A two-helix minibinder against a DjlA domain-containing protein

The starting design is a 94-residue minibinder that lays two helices against a largely helical surface of its target, a co-chaperone DjlA N-terminal domain-containing protein from Bacteroidota. None of these binders has been made or tested, and both the structures and the effects on binding are predictions.

Target sequence: MKYTFEKNTIMDALQRIYYAIGLLAYSVAKADGEIQKEEKERLQNILLEEFKNGYADTDISEIIFEILRKDKQNYETAYNWAINELKVCSHKLTPEIKLHLLAVMNKVAKAFPPVTYNEEVVMNKLETDIQKL

Starting design: KKKKEEEKEELEEEIEELEKMIAILEKIKNILMDIIFELADLKDELDDDDDDDAKIIAIIILFLAEIVLKVHIIIKDLKKEIKRLEKRIEKLMQ

In silico complex, binder last:
């Protein structure tokens, strides 16, 4: 039996959510200024805790976070990219999934103390933008 | 008995084909990561957020990063299929 690449082998909705979480985590961490090595480890620990089966999909969030950290990407660009990715799968974003995403992101924001004005702006904007999806 | 050995051999050939695909995809992923980090270094040398070239490079990096993630997911799916085939061989040999 040969493996076939079908249209459905592209990132599914859950994988896109993990991608978006990585982008958003970077945006929140970068809003405070330079990202420290410890912040990557904190993100990893939060994702493993929140998604108890911590197997493959949390690595999506970690990979994109590390790429952006090394790229020194602008936090607003990362934020906008994340919202665009969530729009691609918005038809699959149930109210339950939206609430869980916000809960995870609130934990991420608290893991990057001190909370700055820019971080609060990002988290307030996120709450508003997720409601519109 | 002979049929079981023929099925085992066919499954092993399929695993070998999947392993070859994974090796190629791992090389592609590594090349893409190298390109991303070279572009990041180039962007850092420009050292100006308003530079049009720096803005273009930043967007290219995001597109490449998405491709890296898609390749990564394909590799994981292929490894999962190999595990499934290995379990079929194990069950066949019981």
């Amino acid at each position: 039996m040969k493996y076939t690449f079908e249209k459905n082998t592209i990132m599914d909705a859950l994988q896109r959510i993990y991608y978006a979480i990585g982008l958003l985590a970077y945006s929140v961490a970068k809003a405070d200024g330079e990202i420290q090595k410890e912040e990557k480890e904190r993100l990893q620990n939060i994702l493993l805790e929140e998604f108890k089966n911590g197997y493959a999909d949390t690595d999506i969030s970690e990979i994109i976070f590390e790429i952006l950290r090394k790229d020194k990407q602008n936090y607003e660009t990362a934020y906008n990219w994340a919202i665009n990715e969530l729009k691609v799968c918005s038809h699959k974003l149930t109210p339950e999934i939206k609430l869980h995403l916000l809960a995870v992101m609130n934990k991420v924001a608290k893991a990057f103390p001190p909370v700055t004005y820019n971080e609060e702006v990002v988290m307030n904007k996120l709450e508003t933008d997720i409601q519109k999806l | 008995k002979k049929k079981k050995e023929e099925e085992k051999e066919e499954l092993e050939e399929e695993i070998e084909e999947l392993e070859k695909m994974i090796a190629i995809l791992e090389k592609i992923k590594n090349i893409l990561m190298d390109i991303i980090f070279e572009l990041a270094d180039l962007k850092d040398e420009l050292d100006d957020d308003d530079d049009d070239d720096a803005k273009i490079i930043a967007i290219i990096i995001l597109f490449l990063a998405e491709i890296v993630l898609k390749v990564h997911i394909i590799i994981k799916d292929l490894k999962k299929e190999i595990k499934r085939l290995e379990k079929r061989i194990e069950k066949l040999m019981q």

The binder's second helix supplies most of the interface, running from target W81 past target Y19 and I60 to the target's acidic D57 and D59. The first helix lies along target I67, K70, D71 and K72. Below, residues belong to the binder unless marked as the target's. Each variant is built on and compared with the parent sequence, the best design up to that point.

The first variant, F37D/F63H, replaces two phenylalanines, one resting against target K70 and the other against target W81. It is predicted to strengthen binding and becomes the parent sequence. D37 forms a salt bridge with target K70, while H63 keeps a ring against the tryptophan. The new charge pair plausibly outweighs repulsion from nearby target D71, though either edit could be responsible.

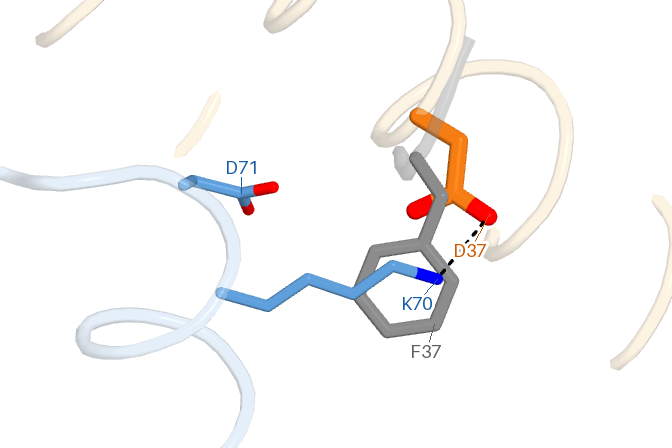
F37D beside target K70 and D71, with the old side chain in gray, the new one in orange and target residues in blue. Dashes in these pictures mark polar contacts in a single prediction; the discussion ignores those that don't recur across predictions.

In E17M/I61V/A65G/L69V, three edits shorten side chains on the second helix, where I61 grazes target D71, A65 sits against target I67, and L69 meets target Y19, I60 and I63. E17 has no steady partner. The combination is computed to be favorable and is carried forward. V61 settles against target D71, G65 lightly touches target I64 and I67, V69 retains target Y19 and I60, and M17 brushes target Y3. The unchanged V68 now reaches target I67, suggesting that smaller side chains let the helix sit closer.

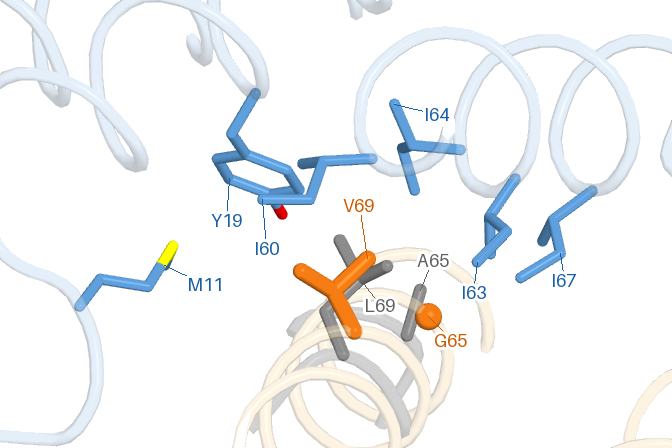
L69V and A65G among target Y19, I60, I63, I64 and I67.

I36V/A58S trims an isoleucine lying on target I67 and adds a hydroxyl to an alanine whose backbone hydrogen-bonds to target Q73. The pair is predicted to stabilize the complex, and both edits join the parent sequence. Those contacts survive, and S58 adds a hydrogen bond to target D71, a likely source of the gain at little cost in bulk.

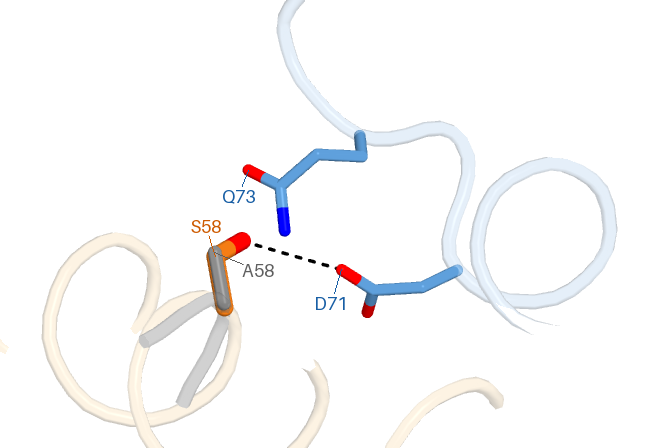
A58S with target D71 and Q73.

L62I/K70Y/H72G/I74E ranges along the second helix. L62 touches target W81, K70 lies across target I10 and M11, H72 hydrogen-bonds to target D59 and rests on target I63, and I74 meets target F5. The variant is predicted to weaken binding and is set aside. I62 still meets the tryptophan, but Y70 only skims target M11, and G72 and E74 have no steady partners. The loss of contact along this stretch probably accounts for the result.

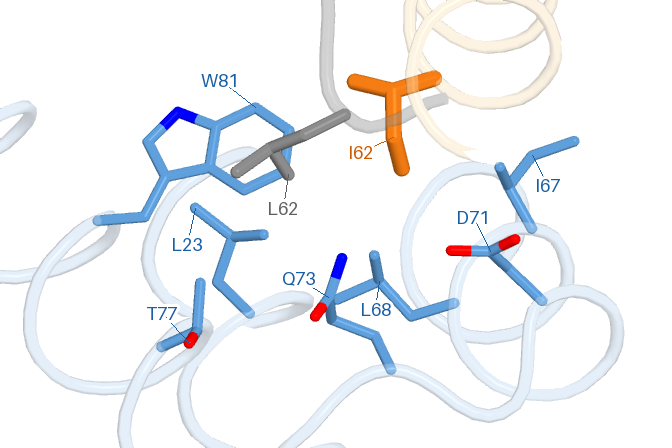
L62I near target L23, Q73, T77 and W81.

On the first helix, K43Q/D44H alters neighboring charges: K43 pairs with target D71 and also bonds to its backbone, while D44 pairs with target K72. The change is computed to be unfavorable. Q43 hydrogen-bonds to target D71 and the backbone of target K72, and H44 leans on that lysine, but these contacts apparently cannot replace the salt bridges.

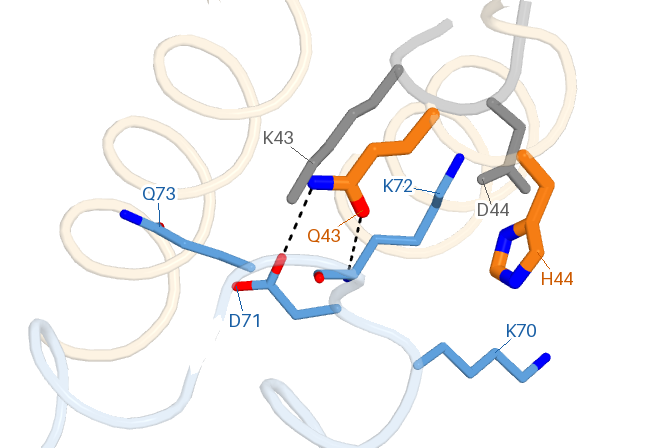
K43Q and D44H opposite target K70, D71, K72 and Q73.

V68F/K70E enlarges the valine on target I67 and reverses the charge of the lysine on target I10 and M11. Predicted binding is about the same, so the parent sequence stays. F68 extends to target I63, whereas E70 keeps only target I10. A gain and a loss may cancel, or neither may matter much.

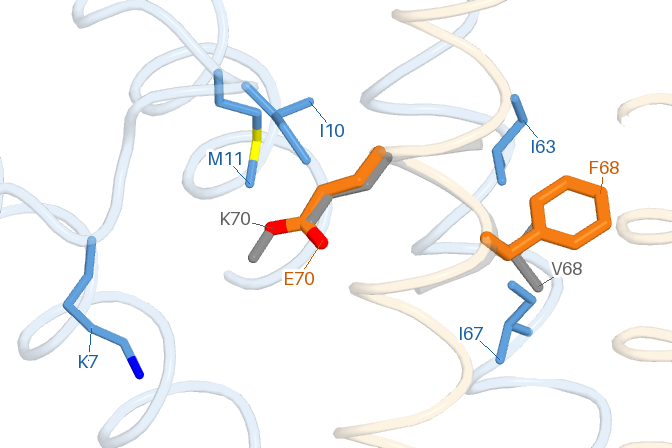
K70E and V68F with target K7, I10, M11, I63 and I67.

K70Q/D77Y changes the same lysine, along with an aspartate that has no steady contact. The computed effect is essentially neutral, and the edits are not kept. Q70 holds target I10 but releases target M11, and Y77 finds no partner. Together with the preceding variant, this suggests that position 70 does not need its positive charge.

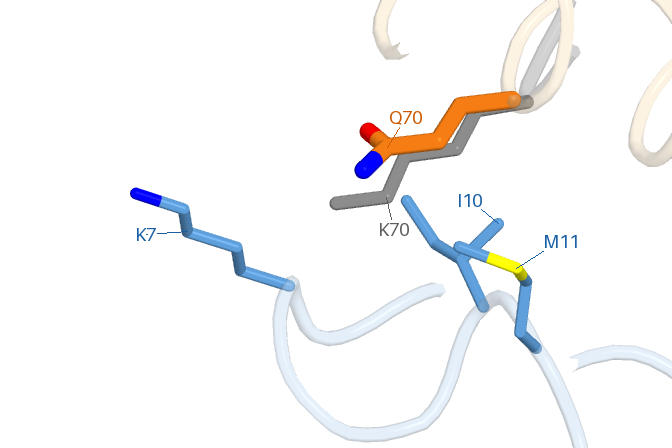
K70Q beside target K7, I10 and M11.

In M33L/I57S/G65Y/K70M, the outgoing residues are M33 on target I67 and K70, I57 at the edge of target D71, G65 just touching target I64 and I67, and the binder's K70 on target I10 and M11. These edits are predicted to diminish binding. Y65 makes extensive contacts, including target L68 and W81, but the binder shifts and D37 loses its salt bridge. M70 keeps the lysine's partners, while L33 and S57 lose contact. The tyrosine may be wedging the binder out of position, so its extra contacts need not mean a better fit.

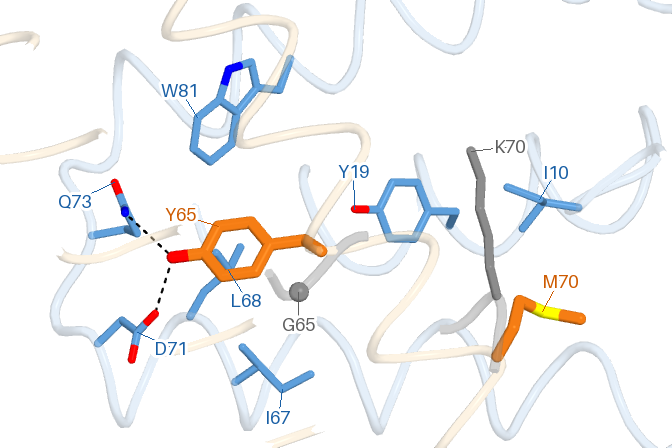
G65Y and K70M with target I10, Y19, I67, L68, D71 and W81.

S58W/L62F/E66K/K70R replaces the serine bonded to target D71 and Q73, the leucine on target W81, a glutamate on target Y19 close to target E85, and the lysine on target I10 and M11. The variant is predicted to destabilize the complex greatly. K66 gains a salt bridge to target E85, but both it and R70 lie near the positive target R16. W58 lacks the bond to target D71, F62 spreads to target Y19 and L23, and K43 and D44 lose their salt bridges. Added bulk and repulsion could both contribute.

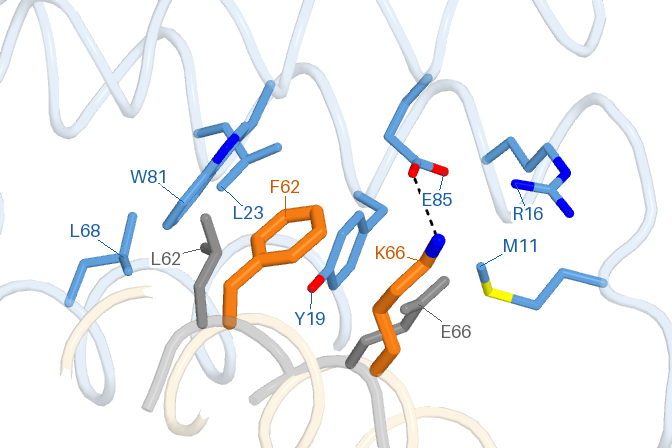
L62F and E66K among target R16, Y19, L23, W81 and E85.

D44G/H63Q/I74L/M93R edits the partners of target K72, W81 and F5, respectively, plus a methionine away from the interface. The result is computed to be unfavorable. L74 still meets target F5 and R93 remains free, but G44 loses the salt bridge and Q63 scarcely reaches the tryptophan, making those two the likelier causes.

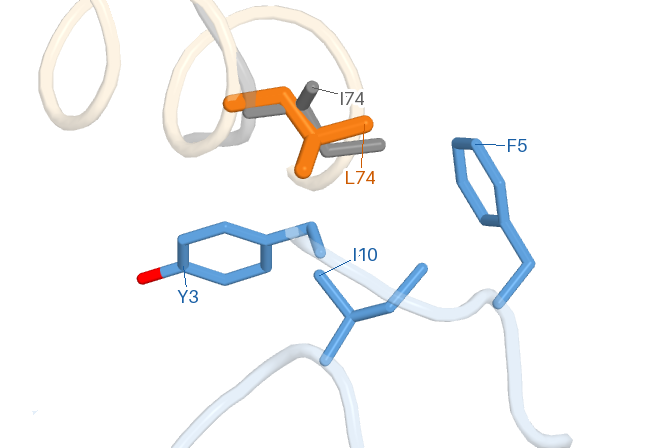
I74L near target Y3, F5 and I10.

G65L/V69W enlarges the glycine beside target I64 and I67 and the valine on target Y19 and I60. It is predicted to weaken binding severely. The binder can no longer be placed reliably on the target, so no new contacts can be described. Crowding is a reasonable inference, given the earlier gain with smaller residues here and the loss with the variant containing Y65.

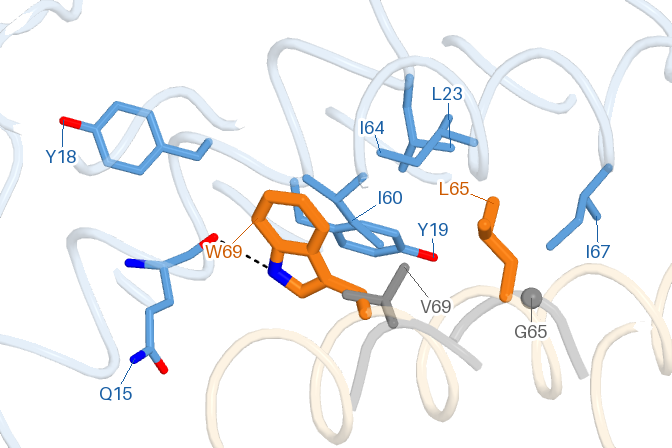
V69W and G65L with target Y19, I60, I64 and I67.

L25F/K29Y/D77N/L78F changes two residues on each helix, none in steady contact with the target in the parent sequence. The set is predicted to boost binding, and all four edits are adopted. Y29 just brushes target I63, and the others still have no steady partner. The contacts do not explain this gain.

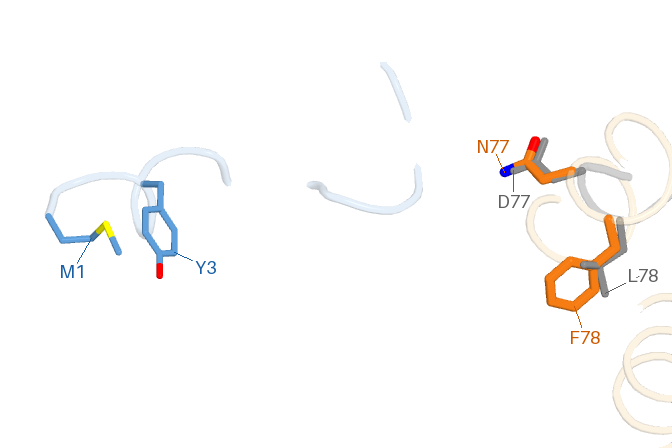
L78F and D77N with target M1 and Y3.

D37R/A40Q/D44Q/K76L involves several charge pairs: D37 with target K70, D44 with target K72, and K76 with target D57 and D59. K76 also bonds to the backbone of target A56, and A40 lightly touches target K70 and D71. The edits are predicted to destabilize the complex and are discarded. Q40 gains a hydrogen bond to the backbone of target I67, and L76 rests on target D57 and I60, but R37 and Q44 disengage. The lost salt bridges probably outweigh the additions.

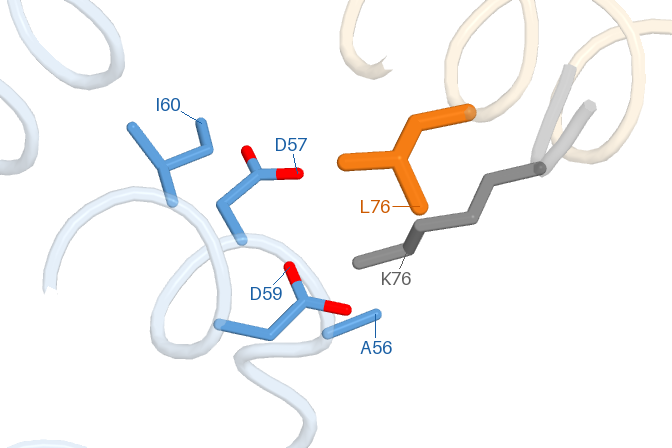
K76L beside target A56, D57, D59 and I60.

I74V/L85Y shortens the isoleucine now lying on target I10 and replaces a leucine outside the interface. Predicted binding hardly changes, and the parent sequence stands. V74 preserves the contact and Y85 makes none, so a slightly smaller hydrophobic residue seems sufficient at position 74.

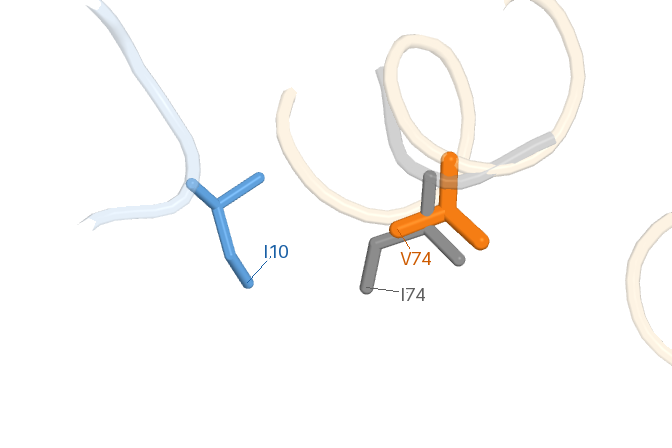
I74V next to target I10.

In S58Y/H63V/V68Y/K70Y, the edits fall on the serine bonded to target D71 and Q73, the histidine on target W81, the valine on target I67, and the lysine on target I10 and M11. This variant is computed to be strongly unfavorable. Y68 adds target I63 and Y70 adds target K7, yet V63 only grazes the tryptophan, and Y58 trades the hydrogen bond to target D71 for one to the backbone of target K72. As with W58, a large ring may be a poor substitute for serine, although neither variant isolates that effect.

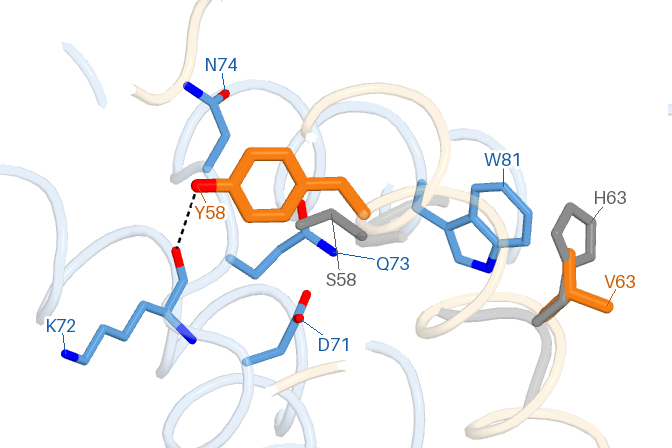
S58Y and H63V with target D71, K72, Q73, N74 and W81.

D44S/L62I/I73Y/I74Q includes I73, which nestles among target I10, M11, Q15 and I60. D44, L62 and I74 meet target K72, W81 and I10, respectively. Together the edits are predicted to diminish binding sharply. I62 stays on the tryptophan, but Y73 retains only target Q15, Q74 makes glancing contacts, and S44 loses the salt bridge. Tyrosine seems not to fit the isoleucine's largely hydrophobic niche, and the missing charge pair may add to the cost.

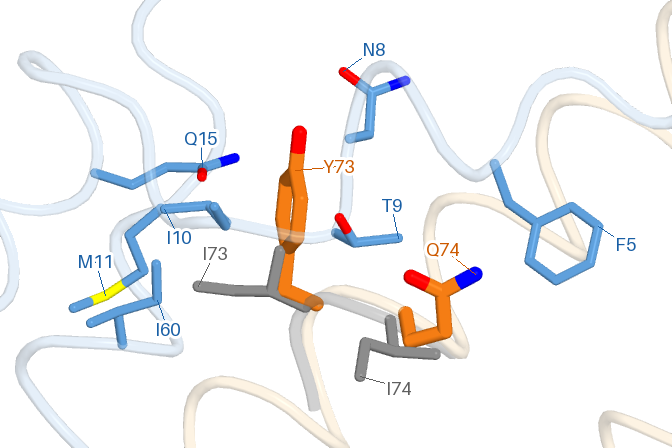
I73Y and I74Q among target F5, I10, M11, Q15 and I60.

K70L/H72N/I73Y/I74Y repeats that edit at position 73, now with changes to K70 on target I10 and M11, H72 on target D59 and I63, and I74 on target I10. It is predicted to weaken binding by a wide margin. N72 keeps a hydrogen bond to target D59, L70 holds target I10, and Y74 reaches target F5, but Y73 merely skims target N8 and Q15. Two large losses sharing I73Y point toward that edit without proving it responsible.

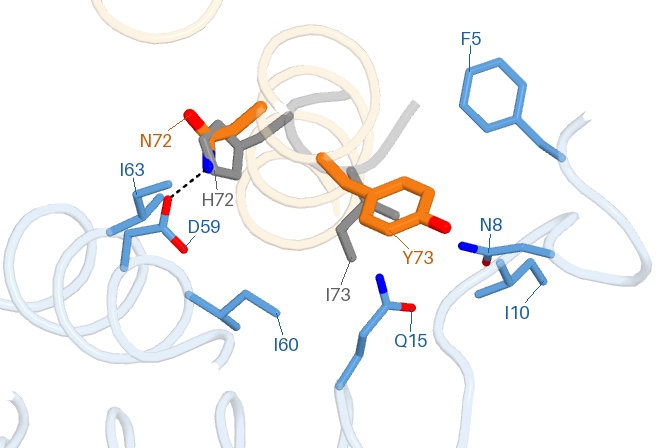
I73Y and H72N with target N8, I10, Q15, D59, I60 and I63.

H63R/E66D exchanges the histidine on target W81 and shortens the glutamate on target Y19. The pair is computed to be unfavorable and is not retained. R63 still lies against the tryptophan, and D66 adds a hydrogen bond to target Y19 while remaining near target E85. These contacts offer no clear reason for the loss.

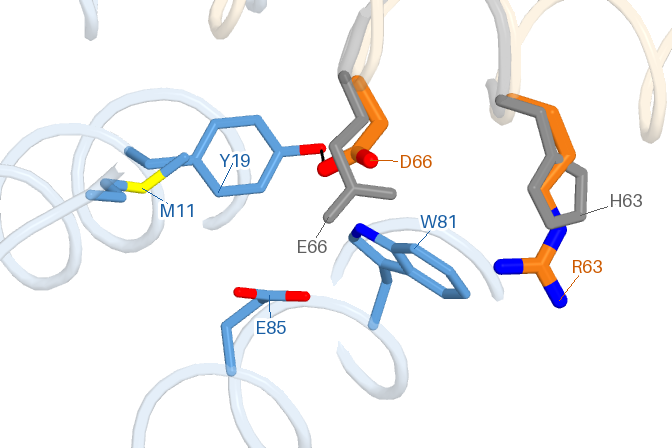
E66D and H63R near target M11, Y19, W81 and E85.

The best design overall is the parent sequence that accumulates F37D/F63H, E17M/I61V/A65G/L69V, I36V/A58S and L25F/K29Y/D77N/L78F. It is predicted to bind far better than the starting design, and its interface is modelled with confidence.

Final design: KKKKEEEKEELEEEIEMLEKMIAIFEKIYNILMDIVDELADLKDELDDDDDDDAKIISIIVLHLGEIVVKVHIIIKNFKKEIKRLEKRIEKLMQ

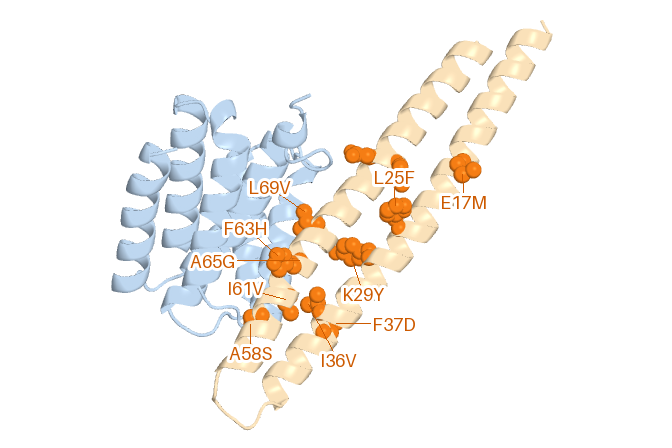
The whole final complex, with the target in pale blue, the binder in pale orange and side chains that differ from the start as orange spheres.

Against this target, the predictions favor a helix with small side chains at the center of the interface: glycine at 65 and valines at 61 and 69, facing the target surface formed by Y19, I60, I67 and D71. On either side, they favor isoleucine at 73 for the niche by target M11 and I60, and leucine at 62 with histidine at 63 against target W81. Around this core they favor matched charges, with D37 for target K70, K43 for target D71, D44 for target K72, and K76 for target D57 and D59. S58 and H72 add hydrogen bonds to target D71 and D59, and glutamate remains the best-supported choice at 66 despite its acidic neighbor. Positions 68, 70 and 74 appear to tolerate some change.

The predictions disfavor bulky residues at 58, 65 and 69, tyrosine at 73, and the exchange of salt bridges for neutral contacts. Because the edits come in groups, these preferences are inferences, firmest where several variants agree.